Scientist: The target is an ArnR1-like winged helix-turn-helix domain-containing protein from unclassified Candidatus Bathyarchaeota.

Target sequence: MEYERLTGRRGFLEIAESVLLSVGEGKRKTHIMYAANLNWKQLSRYLGFLERKGFIKHSDSNDVYELTDKGVRLLEVCRELRKLLS

Starting minibinder sequence: SRLERALRKIMEDVKGIVDEYKELEKIIYSLVKRLIKKKIVFKFDSEVLADVVVDGAVDKYVKAHKGKGITPEQVAEVKLKLKKKIKKLLEKAK

This is the structural model for those sequences.
Amino acid sequence: MEYERLTGRRGFLEIAESVLLSVGEGKRKTHIMYAANLNWKQLSRYLGFLERKGFIKHSDSNDVYELTDKGVRLLEVCRELRKLLS
Amino acid sequence: SRLERALRKIMEDVKGIVDEYKELEKIIYSLVKRLIKKKIVFKFDSEVLADVVVDGAVDKYVKAHKGKGITPEQVAEVKLKLKKKIKKLLEKAK
Repeated sequence: MEYERLTGRRGFLEIAESVLLSVGEGKRKTHIMYAANLNWKQLSRYLGFLERKGFIKHSDSNDVYELTDKGVRLLEVCRELRKLLS
Repeated sequence: SRLERALRKIMEDVKGIVDEYKELEKIIYSLVKRLIKKKIVFKFDSEVLADVVVDGAVDKYVKAHKGKGITPEQVAEVKLKLKKKIKKLLEKAK
């Protein structure tokens, strides 16, 4: 029971990478939610964290989130580390 | 190496919680070594890197053991303890 919850749960690395991939060159929050398979609360937490740390930015003119240069680099790091973990 | 000794000392904090703590240590070592080798430690806040390393390593360990031998509460405790010490380790590696 408890281990099933742990084994079915995505960790920070997997979720953060999924969100960064979903954001790409510009997406609205609802699109990111669907693409990353998150509920609204989870997505809001991850977007807030990523924005605070400068990995994504929100463009008011078209209401989308997009990767910053730093965000693209974090995605590369996540991919690099996943190679070690595979 | 100095990295291996530092990490071994850090792992003492979780030795009584993680059954195969040396497996977890190896995973963390590989990730930290890669961050240093690629000079990623200079590009990101150490807290962010510690989060990535510890969450990634602990999640891999738990999945490899199918969640056995460690409760969700213990997983959270291990992550908290390791993030604190790994953050300091990464700060010193700059």

Colleague: All structures and outcomes here are computed predictions, untested by experiment.

Scientist: What happens in the first trial, with V48S and V52S in the binder's helix 3?

Colleague: Predicted affinity falls sharply. V48 rests against the target's K53 and F55, and V52 against its F12. With serines, the binder cannot be placed reliably, so its new contacts are unknown. Small polar groups probably suit this largely hydrophobic surface poorly. The start remains the working design.

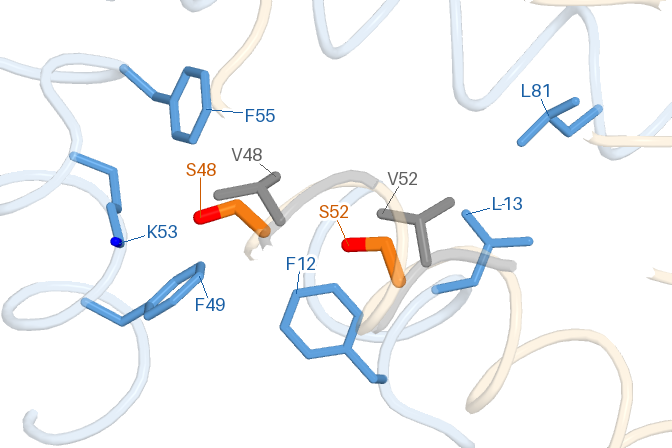
V48S and V52S, overlaid on the earlier pose near target F12, K53 and F55, with old side chains gray, new ones orange and target residues blue. Only one of the repeated predictions is pictured each time, with dashes for its possible hydrogen bonds; a bond that most other predictions lack is treated as absent in the text.

Scientist: What about K43R, in the binder's loop before helix 3?

Colleague: Predicted affinity is essentially unchanged. Lysine only grazes the target's K70 and R73, and arginine, also positive, only grazes R73. K43 stays.

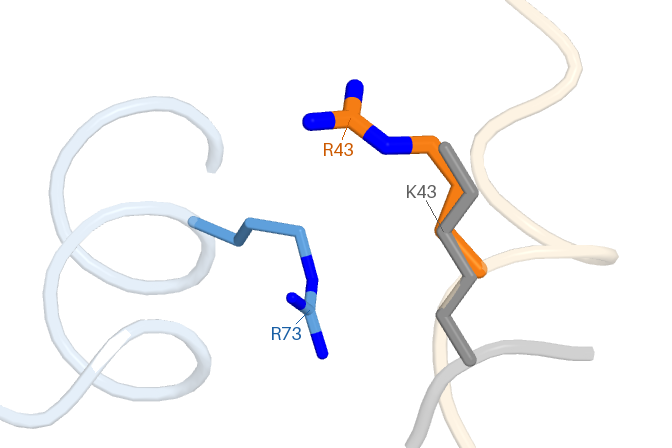
K43R beside target R73.

Scientist: And R34Y in helix 2, with D51M in helix 3?

Colleague: This is expected to be a much stronger binder, and it becomes the working design. Y34 gives up arginine's salt bridge to target E80, but still lies against E80 and L84 and adds L81. D51 has no lasting contact, whereas M51 reaches the target's F12 and F49.

The binder also shifts: V48 meets target F49, D55 meets target G11 and hydrogen-bonds to the backbone of F12, and L31 leaves target L81. Covering more hydrophobic surface plausibly helps, though neither edit can be credited alone.

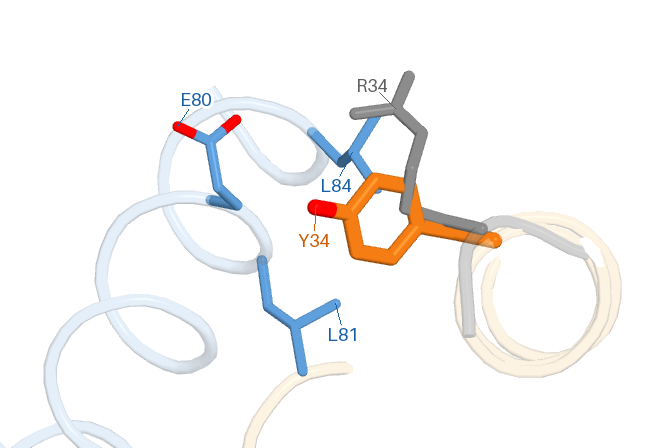
R34Y with target E80, L81 and L84.

Scientist: How do I40W in the loop and E47Y in helix 3 fare?

Colleague: The modelled interface deteriorates, so both are dropped. W40 keeps isoleucine's contact with target V77 and adds E76. Y47 lies against target F49, but glutamate's salt bridge to target K53 is gone. The added aromatic contacts may not repay losing that charge pair.

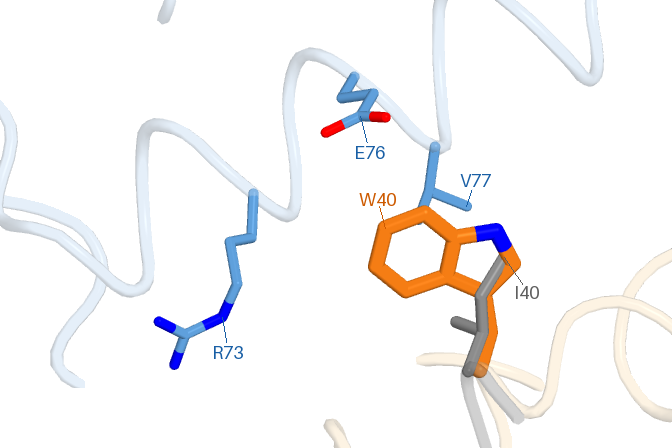
I40W near target R73, E76 and V77.

Scientist: What does Y29D do in helix 2?

Colleague: Predicted affinity holds about level. Neither side chain consistently touches the target, which may be why such different chemistry is tolerated. The working design keeps Y29.

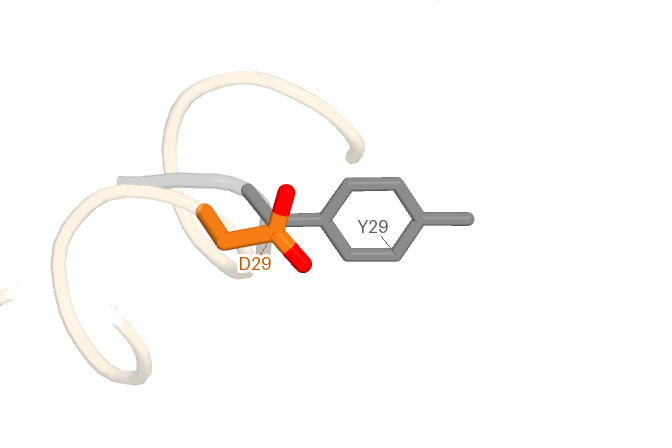
Y29D, with no target residue near enough to draw.

Scientist: What about M51Y in helix 3 and K83V in helix 4?

Colleague: The pair is predicted to stabilize the complex, and both carry forward. Y51 retains methionine's contacts with target F12 and F49, adds Y3 and L6, and hydrogen-bonds to the backbone of Y3. V83 meets the target's M1 and Y3, where lysine has no steady partner.

Target Y3 also gains a hydrogen bond from binder D55 and contact with K79. Against that, binder D59 loses a hydrogen bond to the target's G11 backbone, and binder E47 approaches the target's like-charged E2. Enclosing Y3 seems to outweigh those costs.

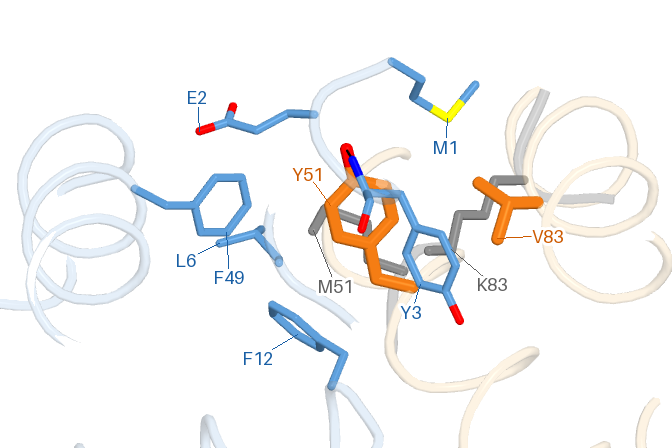
M51Y and K83V with target M1, Y3, L6, F12 and F49.

Scientist: And G56L, further along helix 3?

Colleague: Predicted affinity rises, and L56 joins the working design. Glycine scarcely reaches the target's L13 and L85, while leucine nestles against L13, L81 and R82. Neighbouring contacts rearrange: binder V52 moves from target F12 to C78, binder L31 trades target L84 for L81, and binder I27 meets target L85. Leucine probably fills a hydrophobic gap, and it also favors a helix more than glycine does.

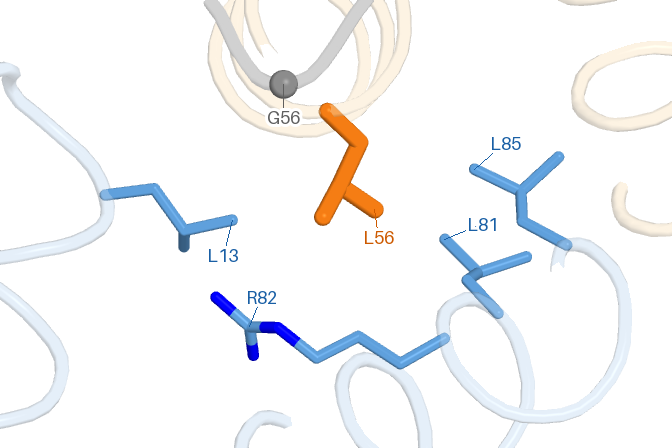
G56L among target L13, L81, R82 and L85.

Scientist: What comes of D55W with L56Q, in the same helix?

Colleague: Predicted affinity is far lower, and neither is kept. D55 hydrogen-bonds to target Y3 and to the backbone of F12 and L13. Tryptophan touches G11, F12 and L13 without those bonds. Q56 still touches target L13, but exchanges leucine's other packing for hydrogen bonds to the backbone of C78 and R82.

Binder V48 and Y51 also lose target F49, and Y51 loses its backbone bond. The new contacts apparently cannot replace the old network.

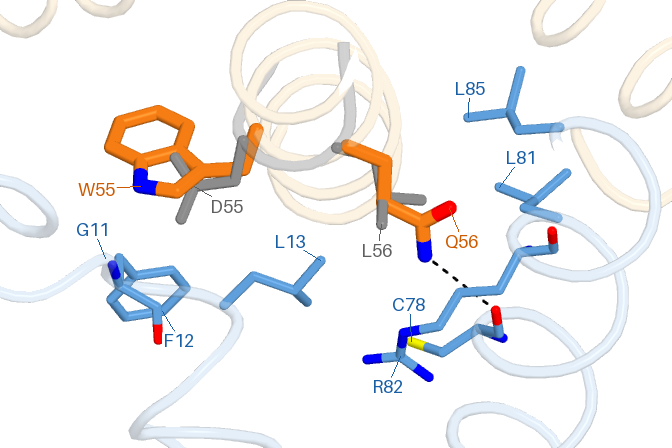
D55W and L56Q with target G11, F12, L13, C78 and R82.

Scientist: What about Y34Q in helix 2 and I40V in the loop?

Colleague: Predicted affinity hardly moves, so the working design stands. Q34 loses tyrosine's hydrogen bond and packing with target E80 but keeps L81 and L84. Valine, like isoleucine, covers target V77. The bond to E80 therefore looks dispensable.

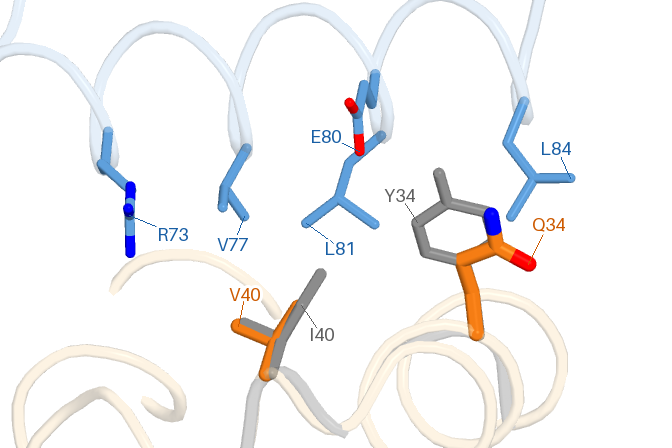
Y34Q and I40V near target V77, E80, L81 and L84.

Scientist: How does the trial of D55L and K60Q, both in helix 3, turn out?

Colleague: It is expected to give a much weaker binder and is set aside. L55 touches target L13, but its side chain cannot hydrogen-bond. Q60 stays against target L85 without lysine's bond to that backbone. Again, binder V48 and Y51 lose target F49, and Y51 loses its bond to target Y3. Lost polar anchoring is a likely cause, with either edit possibly contributing.

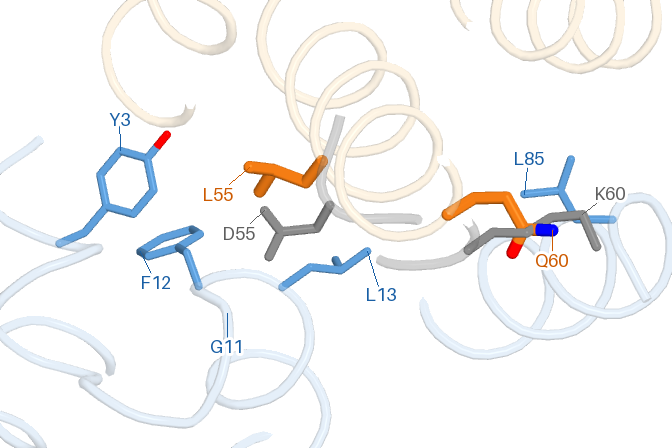
D55L and K60Q with target Y3, F12, L13 and L85.

Scientist: And L31S in helix 2, together with I40V?

Colleague: The modelled interface is about as good as before, and neither edit is adopted. L31 sits against the target's L81 and L85, which serine merely brushes. V40 keeps target V77, although binder F44 loses it. The contacts don't explain why shedding this packing costs so little.

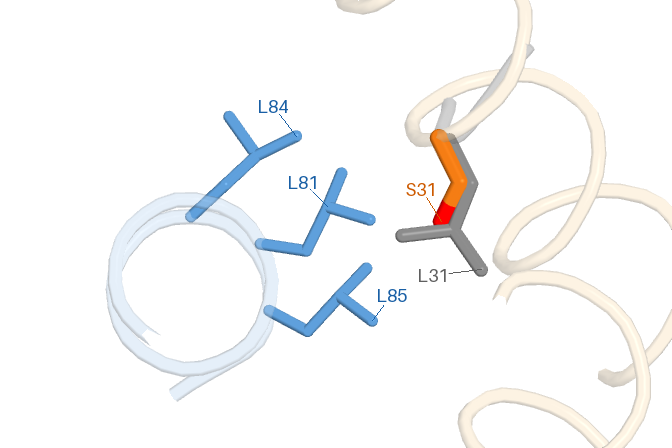
L31S beside target L81, L84 and L85.

Scientist: What about F44L in the loop, with K84G in helix 4?

Colleague: There is little change in predicted affinity, and the working design stays. Leucine loses phenylalanine's contact with target F55 but preserves K70, R73, L74 and V77, apparently enough. K84 only skims target M1, so glycine has little contact to lose.

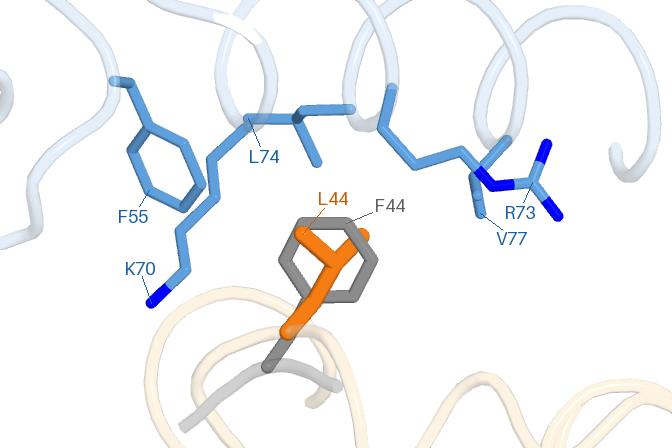
F44L with target F55, K70, R73, L74 and V77.

Scientist: And F44I with K84T, at those same positions?

Colleague: Predicted affinity is again similar, and neither carries forward. I44 retains only the target's F55 and L74, while T84, like lysine, skims its M1. Binder D45 and V83 gain packing against target K53 and M1 respectively, which may compensate. Position 44 seems not to need an aromatic ring.

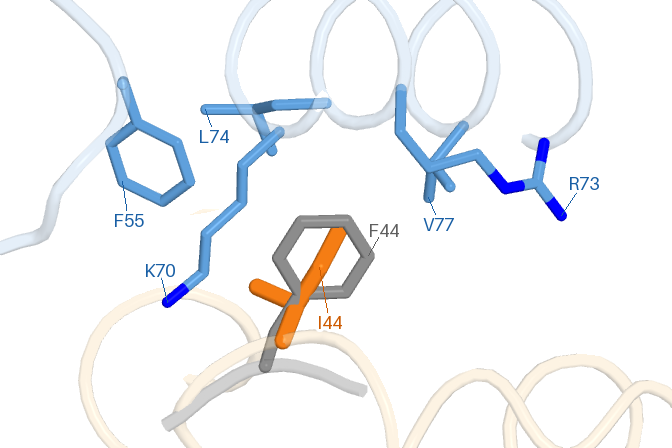
F44I with target F55, K70, R73, L74 and V77.

Scientist: What does L82A do in the binder's helix 4?

Colleague: It is predicted to destabilize the complex, so L82 stays. Neither residue has a steady target contact, and binder V83 even gains target M1, so the interface offers no explanation. Leucine might support the binder's own fold.

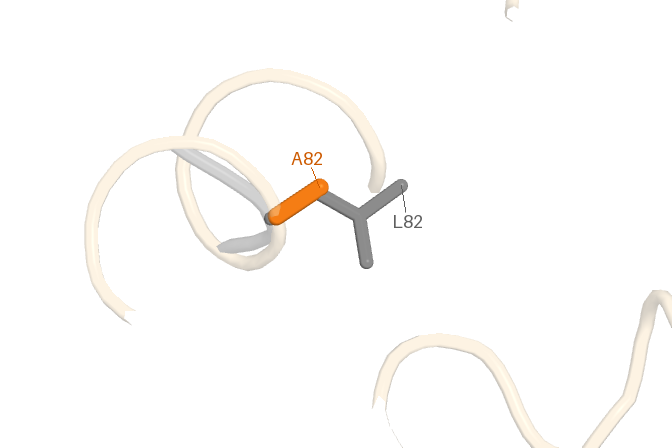
L82A, with no target residue close enough to show.

Scientist: How about L56A in helix 3 with V83K in helix 4?

Colleague: Predicted affinity falls steeply, and both are discarded. Alanine gives up leucine's packing against target L13, L81 and R82, leaving only faint contact with L13 and L85. K83 loses valine's contact with target Y3. Binder D45 and D55 gain some packing, but probably too little to offset losses at both sites.

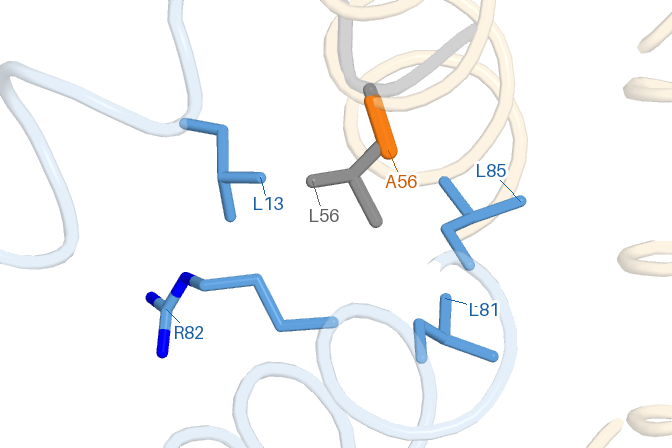
L56A among target L13, L81, R82 and L85.

Scientist: What happens with Y34K in helix 2 and D55V in helix 3?

Colleague: The modelled interface deteriorates greatly, so the working design is retained. K34 keeps target L81 and L84 but loses E80. V55 touches target L13 without any of aspartate's hydrogen bonds, and binder V48 and Y51 again lose target F49. Since Q34 loses E80 with little effect, D55V is the likelier cause, though it is not isolated.

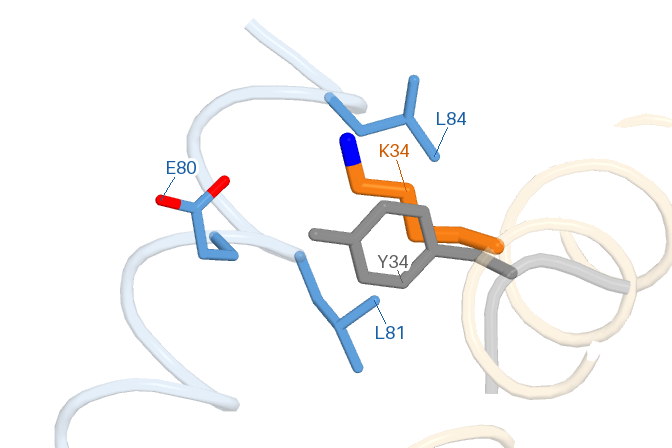
Y34K near target E80, L81 and L84.

Scientist: And Y34R paired with L56A?

Colleague: Predicted affinity is lower, and neither is kept. R34 restores the salt bridge to target E80 but loses L81, and binder K38 also pairs with E80. A56 again hardly reaches the target. The added charge pairs appear not to make up for lost hydrophobic packing.

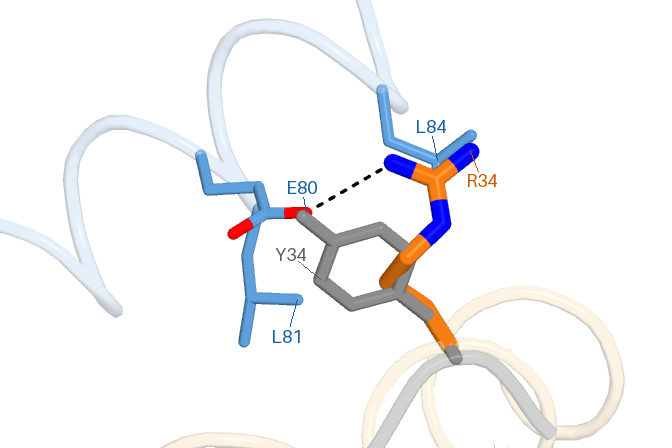
Y34R near target E80, L81 and L84.

Scientist: Which design comes out best overall?

Colleague: The working design carrying R34Y, D51Y, G56L and K83V, which is expected to be a much stronger binder than the start and has a confidently predicted interface.

Its sequence: SRLERALRKIMEDVKGIVDEYKELEKIIYSLVKYLIKKKIVFKFDSEVLAYVVVDLAVDKYVKAHKGKGITPEQVAEVKLKLVKKIKKLLEKAK

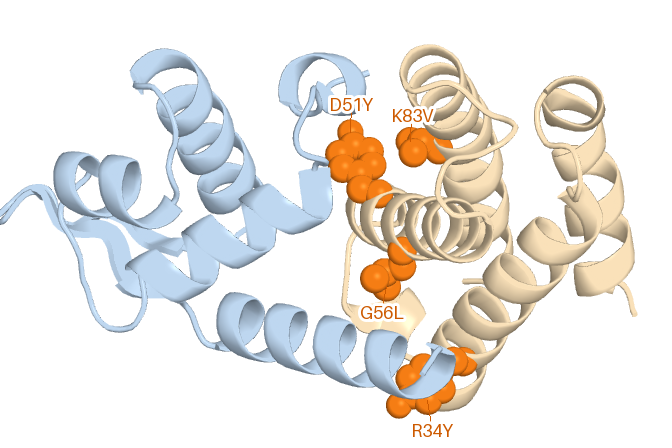
The whole final complex, with the target pale blue, the binder pale orange and side chains that differ from the start as orange spheres.

Scientist: So what does this target want from a binder?

Colleague: The predictions favor a hydrophobic face on binder helix 3 with a polar anchor. Leucine at 56, against target L13, L81 and R82, has the clearest support because G56L is tested alone. Paired edits point to valines at 48 and 52, tyrosine at 51 against target Y3, F12 and F49, and aspartate at 55 to bond with target Y3 and the backbone of F12 and L13.

Around that face, they favor valine at 83 near target Y3, a side chain at 34 that reaches target L81 and L84, and retaining the binder's E47, K60 and L82. Binder positions 29, 31, 43 and 84 tolerate the substitutions tried, while 40 accepts valine and 44 leucine or isoleucine.

The predictions argue against serines at 48 and 52 together, a small or polar residue at 56, and trading the hydrogen bonds of D55 for hydrophobic bulk.